# Minibinder design against translation machinery-associated protein 22

Target, from Neosartorya fischeri: MAEVAQNSPAEVQAKQVVYCGVCTLPPEYCEFGGTAKKCEEWLKDNHADLYQRLYSEEALSSNLSELSVSVRERAAKDAAKKEAKAAAAEARDAERKAAAKVQIKRVERNKRKHVTVITGLEVHGLENKKVAKELGKKFATGSSVTKSPAGVEEITVQGDVSEDVQEWLLELYGKEIPESNIELVEDKKKKASG

Starting binder, 80 residues: QSYYERRREFIHEIIRELVPALYEHGGRIEEVREKAEKLYRKASPEDREFFEEFRDHLLKRRPNSEHAKAMRELLDEVLQ

This is the structural model for those sequences.
Amino acid sequence: MAEVAQNSPAEVQAKQVVYCGVCTLPPEYCEFGGTAKKCEEWLKDNHADLYQRLYSEEALSSNLSELSVSVRERAAKDAAKKEAKAAAAEARDAERKAAAKVQIKRVERNKRKHVTVITGLEVHGLENKKVAKELGKKFATGSSVTKSPAGVEEITVQGDVSEDVQEWLLELYGKEIPESNIELVEDKKKKASG
Amino acid sequence: QSYYERRREFIHEIIRELVPALYEHGGRIEEVREKAEKLYRKASPEDREFFEEFRDHLLKRRPNSEHAKAMRELLDEVLQ
């Protein structure tokens, strides 16, 4: 029987995963369990070698001013990488917002009955539920958040008010939603009941 | 559910899914990468930031643990 087979598939540190008896997480992660003090005491009592390895890191942390050049270079590299990733994520979000359309669709239900359906508000940081409530108040009509068959949240406002909704959005939320990002669309096809 | 409860529960899920797999493969992150990427893709945009917070926390609190280092490198690859 090969010793490599015993050690390879299941263990990083020579044979078994140690789990904390308090939080059931591996000791490296005990502080995420909310019982860090109890976990430290348990580890000290039950796995003294691992306790020394993990908690000697506090000694290294208290000596940050004496860290080697290579450790500081790695920490600076990781910080720069984090900052670059955060900037890239923010740029991607801003690009997505700039391209994202708020669609205000005029939908004919039957020959004199229309609804106005609004999508895309959440990409611009607006809460559909809050906006639907405000629309119902403004236009004195039924207004609710619903889900399309595709699972996308949308606001359905009773009535043919698409242009009025556009004006209202720009007046109240024009900082969040540029006028160029608001698209008025008409759906001439009736939704057929299946 | 508060922000801090959601953060804690999400980090626990990362730990429960990835730590046993990483131990099973001897710290070889390439064997766990697909599983980590799947967890990341499944996560909401808000929850994805917890991956980065978790990695940074491990760097600060466990700089010398070889297993935590492997976890940080795995998280770095997912966050790219």
């Amino acid at each position: 029987m090969a010793e490599v087979a015993q050690n390879s598939p299941a263990e990083v540190q020579a044979k078994q995963v140690v789990y904390c008896g308090v939080c059931t997480l591996p000791p490296e992660y005990c502080e995420f369990g909310g019982t860090a003090k109890k976990c430290e005491e348990w580890l000290k009592d039950n796995h003294a070698d691992l306790y020394q390895r993990l908690y000697s890191e506090e000694a290294l942390s208290s000596n940050l001013s004496e860290l080697s050049v290579s450790v500081r270079e790695r920490a600076a590299k990781d910080a720069a990488k984090k900052e670059a990733k955060a900037a890239a994520a923010e740029a991607r979000d801003a690009e997505r917002k700039a391209a994202a359309k708020v669609q205000i669709k005029r939908v004919e239900r039957n020959k004199r009955k229309h609804v106005t359906v609004i999508t895309g508000l959440e990409v611009h940081g607006l809460e559909n539920k809050k906006v639907a409530k405000e629309l119902g108040k403004k236009f004195a009509t039924g207004s609710s958040v619903t889900k399309s068959p595709a699972g996308v949240e949308e606001i359905t406002v009773q009535g043919d008010v698409s242009e009025d909704v556009q004006e209202w959005l720009l007046e109240l939320y024009g900082k969040e939603i540029p006028e160029s990002n608001i698209e008025l669309v008409e759906d001439k096809k009736k939704k057929a009941s299946g | 559910q508060s922000y801090y409860e959601r953060r804690r529960e999400f980090i626990h899920e990362i730990i429960r899914e990835l730590v046993p797999a990483l131990y099973e493969h001897g710290g070889r992150i390439e064997e766990v990468r697909e599983k980590a990427e799947k967890l990341y893709r499944k996560a909401s945009p808000e929850d994805r930031e917890f991956f980065e917070e978790f990695r940074d926390h491990l760097l600060k609190r466990r700089p010398n643990s070889e297993h935590a280092k492997a976890m940080r490198e795995l998280l770095d690859e997912v966050l790219q």

## The site

The site on translation machinery-associated protein 22 combined loops and helices. The target's loops ran from Pro9 through Val17 and Tyr19 to a largely hydrophobic stretch containing Leu25, Pro26 and Tyr29, close to Phe32 and the acidic Glu28 and Glu31. Later target helices supplied Tyr55, the small Ala75 and Ala76, and charged residues such as Lys82 and Glu83.

All structures and changes in binding described here were computed by a prediction model rather than measured in experiments. Each trial was compared with the parent, meaning the best design up to that point. Mutations were always in the binder, and target residues are identified as such.

## Binder helices 1 and 3 and the adjoining loops

Trial 1 made Tyr23Leu + Gly26Pro + Arg62Phe, in helix 1 and two loops. The starting design could not be placed reliably on the target, so the old residues had no assignable contacts. Computed binding stayed just as poor. The variant's placement was also uncertain, leaving nothing to interpret, and the starting design remained the parent.

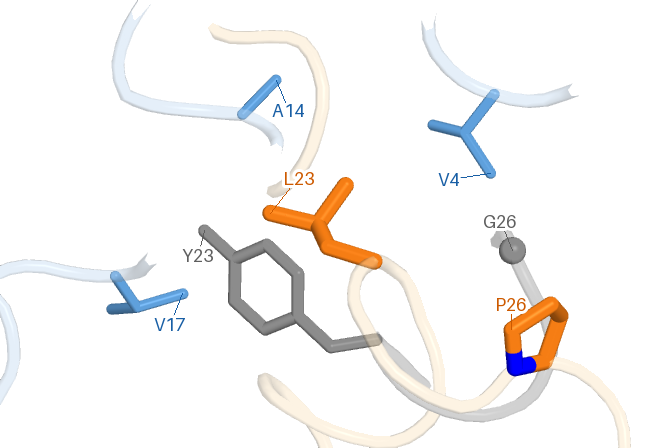
Tyr23Leu + Gly26Pro, with the old binder overlaid on the new pose, old side chains in gray, new ones in orange, and target Val4, Ala14 and Val17 in blue. Here and below, any dashes link polar atoms that lie close in one sampled model; the text counts only contacts that most of the models share.

Trial 2 applied Ile14Leu + Phe54Met + Arg62Phe to the same unplaced starting design. Computed binding went up, and this variant became the parent. Met54, in helix 3, packed against target Tyr29 and Phe32, while Phe62, in the following loop, lay against target Glu28, Leu54 and Tyr55. Leu14, in helix 1, had no consistent partner. A flexible, nonpolar methionine plausibly fitted the two aromatic rings well, but no single mutation could be credited, and Arg62Phe had also been present in trial 1.

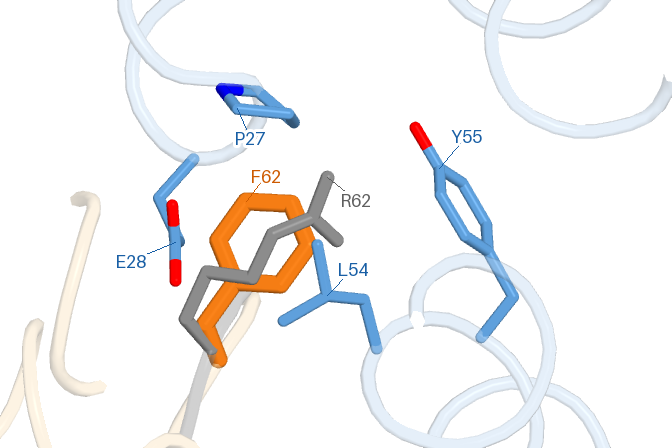
Arg62Phe with target Pro27, Glu28, Leu54 and Tyr55, the old binder overlaid on the new pose.

Trial 3 combined Arg16Ser + Met54Leu + Leu79Gln. Of the old residues, only Met54 had steady contacts, with target Tyr29 and Phe32. Predicted binding was about the same, and the parent was kept. Leu54 touched the same two rings, suggesting that either aliphatic side chain could serve, while Ser16 and Gln79 stayed out of the interface. The binder also shifted, bringing its Lys60 near the like-charged target Lys81.

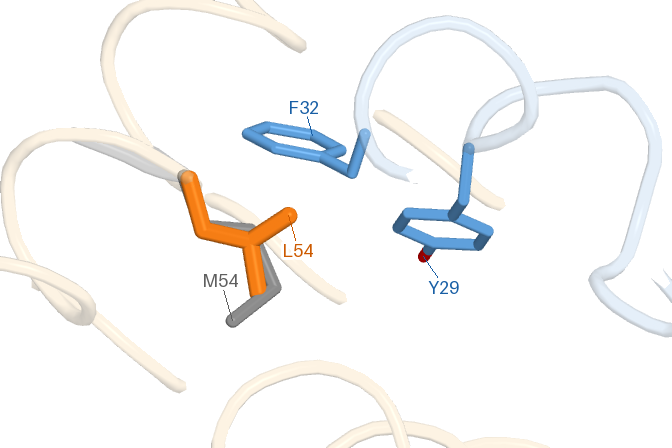
Met54Leu with target Tyr29 and Phe32, the old binder superimposed on the new pose.

## Binder helix 4 and the target's central loop

Trial 4 introduced His67Asn + Lys69Arg in helix 4, where His67 had only grazed target Glu28 and Lys69 had no regular partner. The pair came out level in the prediction and was not carried forward. Asn67 packed against target Glu28 and hydrogen-bonded to it, while Arg69 found nothing to hold. As the binder moved, its Ile15 lost target Pro26 and its Phe62 lost target Tyr55, so gains and losses may have cancelled.

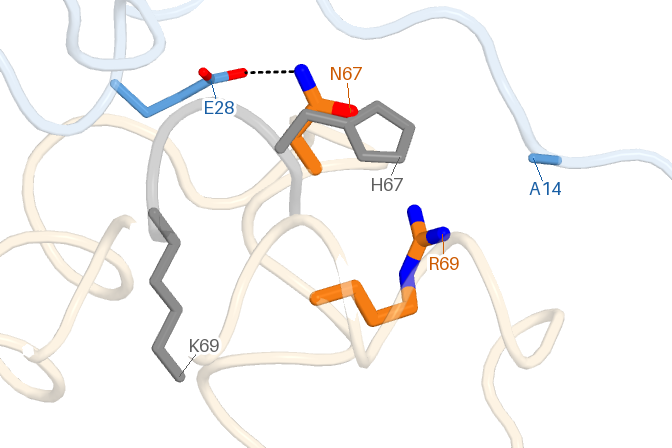
His67Asn + Lys69Arg with target Ala14 and Glu28.

Trial 5 tested Arg8Tyr in helix 1, replacing an arginine that brushed target Phe32. Computed binding hardly moved, and the parent stayed. Tyr8 packed against target Cys23, Leu25 and Gly33, and formed hydrogen bonds with target Thr24 and the Cys23 backbone. In the shifted pose, however, binder Val19 left target Tyr29 and binder His57 lost its hydrogen bond to target Glu31. The closer local fit apparently came at a cost elsewhere.

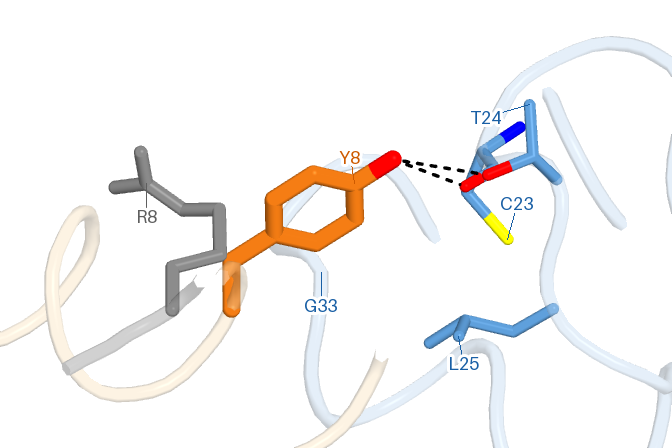
Arg8Tyr with target Cys23, Thr24, Leu25 and Gly33, the old binder overlaid on the new pose.

Trial 6 paired His12Leu + Glu52Asp. His12, in helix 1, had lightly touched target Leu25, and Glu52, in helix 3, had no lasting contact. The variant probably came out behind in the prediction and was dropped. Leu12 still only skimmed target Leu25, so its greater hydrophobicity seemed to add little. Asp52 formed a salt bridge with target Lys82, but the binder moved and its Met54 lost target Phe32. That loss may have mattered, though the two mutations could not be separated.

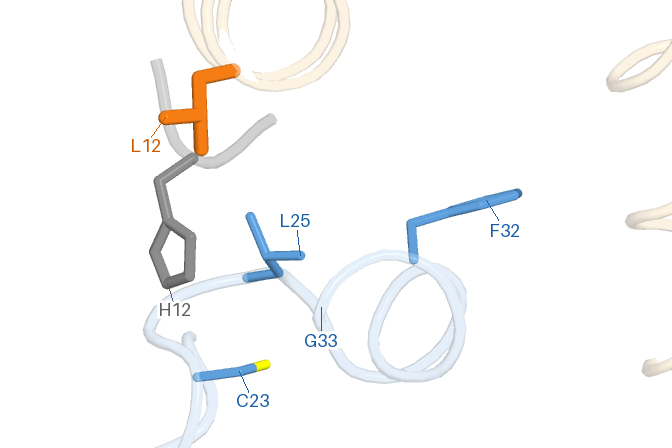
His12Leu with target Cys23, Leu25, Phe32 and Gly33.

## The end of binder helix 3 and the following loop

Trial 7 made Asn64Gly at a loop position with no stable target contact. The mutation was computed to be roughly neutral and was not kept. The Gly64 backbone hydrogen-bonded to target Asn63, perhaps helped by glycine's flexibility. Binder Glu49 also gained a salt bridge to target Lys85, but the altered pose separated binder Met54 from target Tyr29, suggesting another even trade.

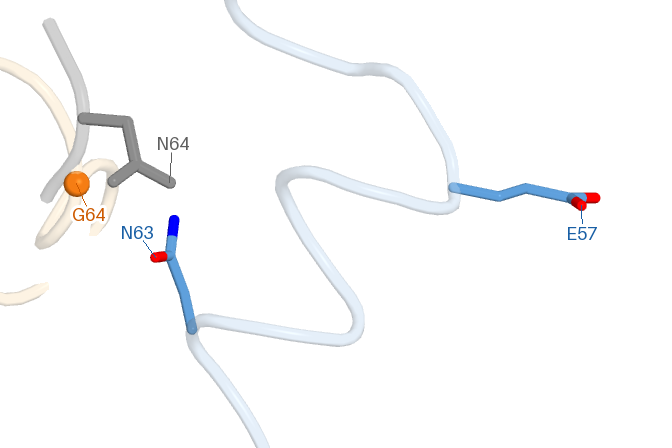
Asn64Gly with target Glu57 and Asn63.

Trial 8 tested Phe62Asn, replacing the ring that rested against target Glu28, Leu54 and Tyr55. Predicted binding was essentially unchanged, and the parent was retained. The binder repositioned, and Asn62 hydrogen-bonded to target Glu66 and Ser70. The aromatic ring therefore appeared dispensable, with a small polar side chain able to find other partners.

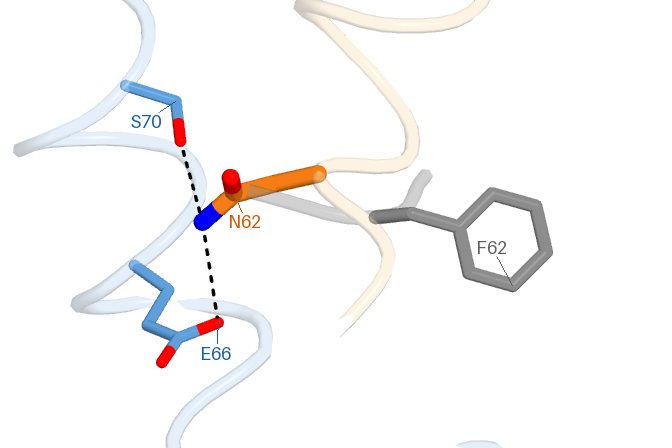
Phe62Asn with target Glu66 and Ser70, the old binder superimposed on the new pose.

Trial 9 made Lys60Leu near the end of helix 3, where the lysine had no consistent contact. The mutation was predicted to strengthen binding and was carried forward. Leu60 packed against target Ala75, and in the adjusted pose binder Tyr3 reached target Ala86 and binder Pro63 reached target Asn63. Because it was made alone, this mutation could be credited with the gain. Leucine probably suited the small nonpolar alanine surface better than lysine did. Removing a positive charge may also have helped beside a target helix carrying Arg72, Lys81 and Lys82.

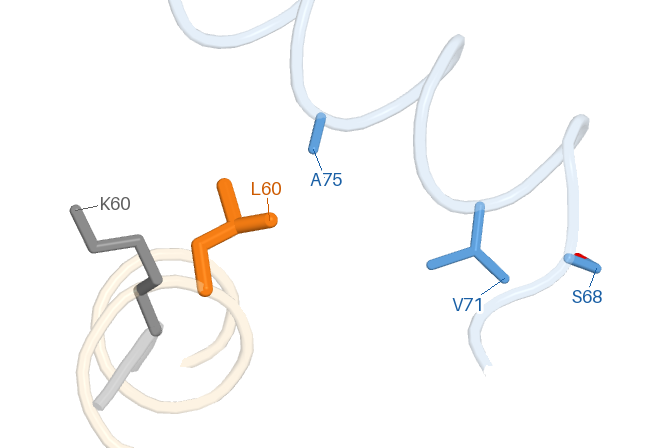
Lys60Leu with target Ser68, Val71 and Ala75.

Trial 10 combined His57Tyr + Phe62Arg + Asn64Gly. His57 had packed against target Glu31 and Phe32, with hydrogen bonds to Glu31 and the Glu28 backbone. Phe62 lay against target Glu28, Leu54 and Tyr55, and Asn64 grazed target Arg53, Ala59 and Asn63. Computed binding held steady, so the parent stood. Tyr57 kept the packing and the backbone bond but lost the bond to target Glu31. Arg62 packed against target Glu28 and hydrogen-bonded to its backbone and to target Tyr55, while Gly64 made only faint contact. The polar contacts seemed to have been rearranged without net benefit.

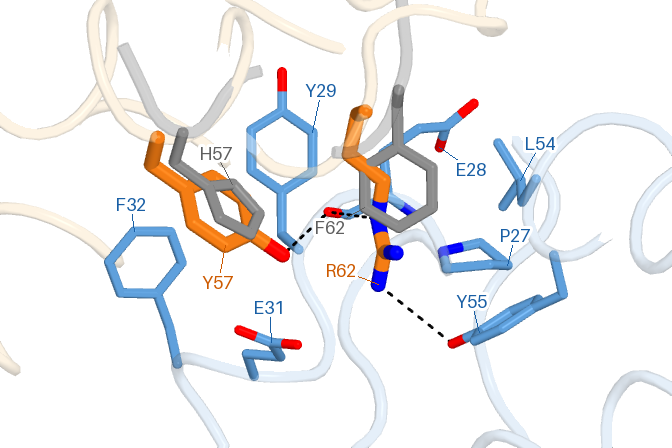
His57Tyr + Phe62Arg with target residues including Glu28, Glu31, Phe32 and Tyr55.

## Binder helix 1 and the target's N-terminal segment

Trial 11 paired Tyr23Phe + Phe62Arg. Tyr23 had rested against target Lys15, Gln16 and Val17, and Phe62 against target Glu28, Leu54 and Tyr55. The pair came out ahead in the prediction and gave the new parent. Phe23 packed against target Val17 and formed a backbone-to-backbone hydrogen bond with target Lys15, while Arg62 repeated its contacts from trial 10. Binder Glu24 gained packing with target Val17 and a hydrogen bond to target Tyr19. Losing the hydroxyl may have let the end of helix 1 settle against this segment. Trial 10 had included Phe62Arg without a gain, but its other mutations prevented a clean attribution to Tyr23Phe.

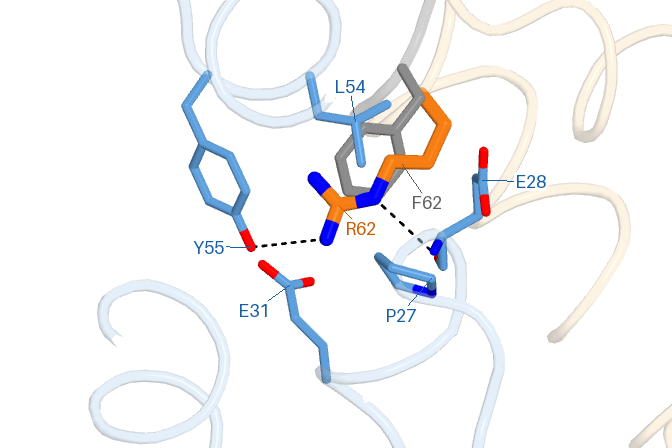
Phe62Arg with target Pro27, Glu28, Glu31, Leu54 and Tyr55.

Trial 12 introduced Tyr4Arg + Gly27Ser. Tyr4 had hydrogen-bonded to target Glu83, and Gly27, in the loop after helix 1, had shared a backbone hydrogen bond with target Val12. The prediction showed no clear change, and neither mutation was kept. Arg4 formed a salt bridge with target Glu83. Ser27 lost its hold on the target, and binder Phe23 lost its bond to target Lys15. The salt bridge and new packing of binder Leu59 and Pro63 against target Leu67 may have compensated.

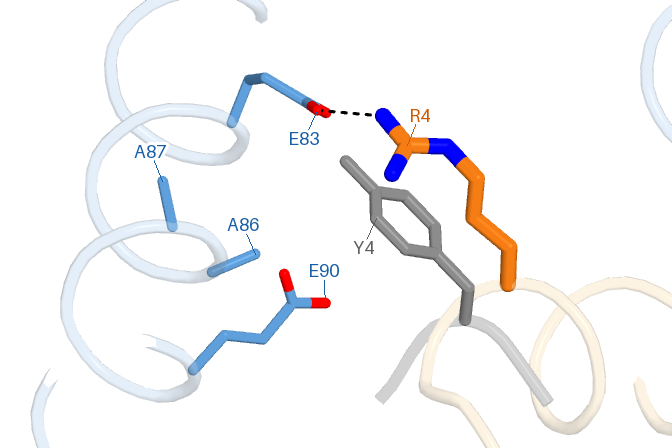
Tyr4Arg with target Glu83, Ala86, Ala87 and Glu90.

Trial 13 made Val19Ile + Phe23Leu + Gly27Ser. Val19 had packed against target Val17 and Pro26, Phe23 had engaged target Lys15 and Val17, and Gly27 had bonded to target Val12. Computed binding went down sharply, and the variant was discarded. In a shifted pose, Ile19 met target Tyr29 instead, Leu23 touched target Lys15 and Val17 without the backbone bond, and Ser27 had no steady partner. Binder Ile15 also lost target Leu25, and binder Glu24 lost target Val17 and Tyr19. Since Gly27Ser had been tolerated in trial 12, reshaping positions 19 and 23, alone or together with it, was the likelier cause.

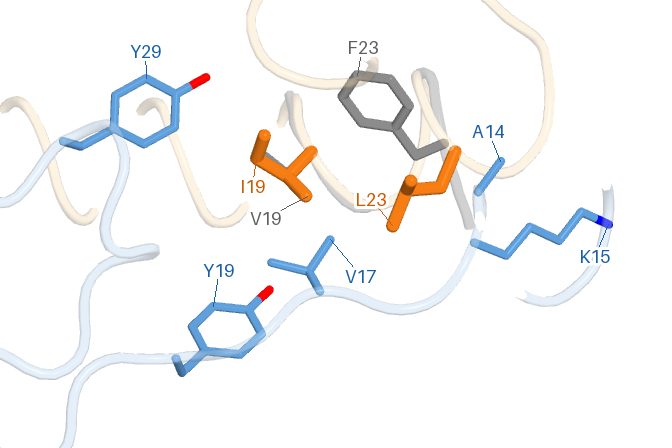
Val19Ile + Phe23Leu with target Ala14, Lys15, Val17, Tyr19 and Tyr29, the old binder overlaid on the new pose.

Trial 14 tested Gly27Ala + Arg28Ser, replacing the glycine bonded to target Val12 and an arginine that brushed target Ala10 and Glu11. The pair was computed to be about neutral, and the parent remained. Neither new residue made lasting contact, and binder Phe23 again lost its bond to target Lys15. Glycine's backbone freedom probably helped the two chains pair here, but new contacts, including binder Val19 with target Tyr29, may have offset the loss.

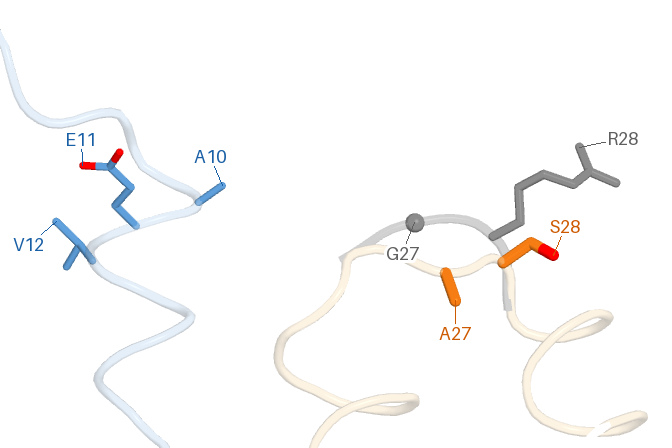
Gly27Ala + Arg28Ser with target Ala10, Glu11 and Val12.

## The whole interface

The best design came from trial 11: QSYYERRREFIHELIRELVPALFEHGGRIEEVREKAEKLYRKASPEDREFFEEMRDHLLLRRPNSEHAKAMRELLDEVLQ

It differed from the start by Ile14Leu + Tyr23Phe + Phe54Met + Lys60Leu, position 62 having returned to arginine. Its predicted binding was far better than that of the starting design, and the interface was modelled with moderate confidence.

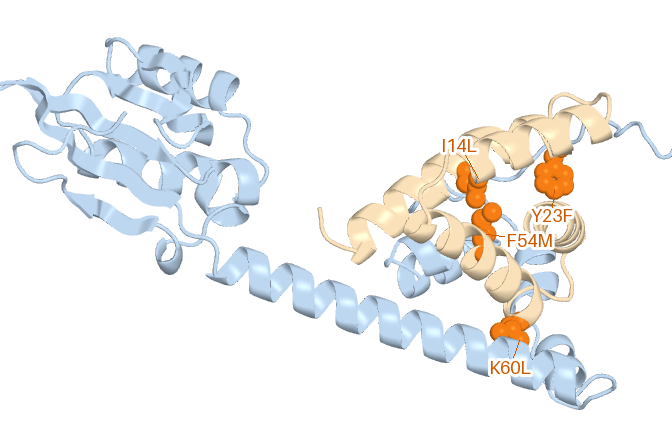
The final complex, with the target in pale blue, the binder in pale orange, and side chains that differ from the start as orange spheres.

The predictions favored a nonpolar binder face over target Leu25, Pro26, Tyr29 and Phe32, supplied by binder Ile11, Ile15, Leu58 and either methionine or leucine at position 54. The clearest single preference was for leucine over lysine at binder position 60, facing target Ala75 and Ala76. Along the target's N-terminal segment, the favored arrangement placed binder Val19, Phe23 and Glu24 against target Val17, with backbone bonds from binder Phe23, Gly27 and Ile29.

Polar binder residues surrounded this face in the model. His57, Arg62 and Ser65 hydrogen-bonded to target Glu28, while binder Arg61, Glu52 and Glu49 formed salt bridges with target Glu31, Lys82 and Lys85, respectively. Binder positions 8, 62 and 64 tolerated quite different side chains.

The predictions argued most strongly against changing binder positions 19, 23 and 27 together as in trial 13, and more tentatively against His12Leu + Glu52Asp. They gave little reward for an added hydrogen bond or salt bridge when existing packing was lost elsewhere.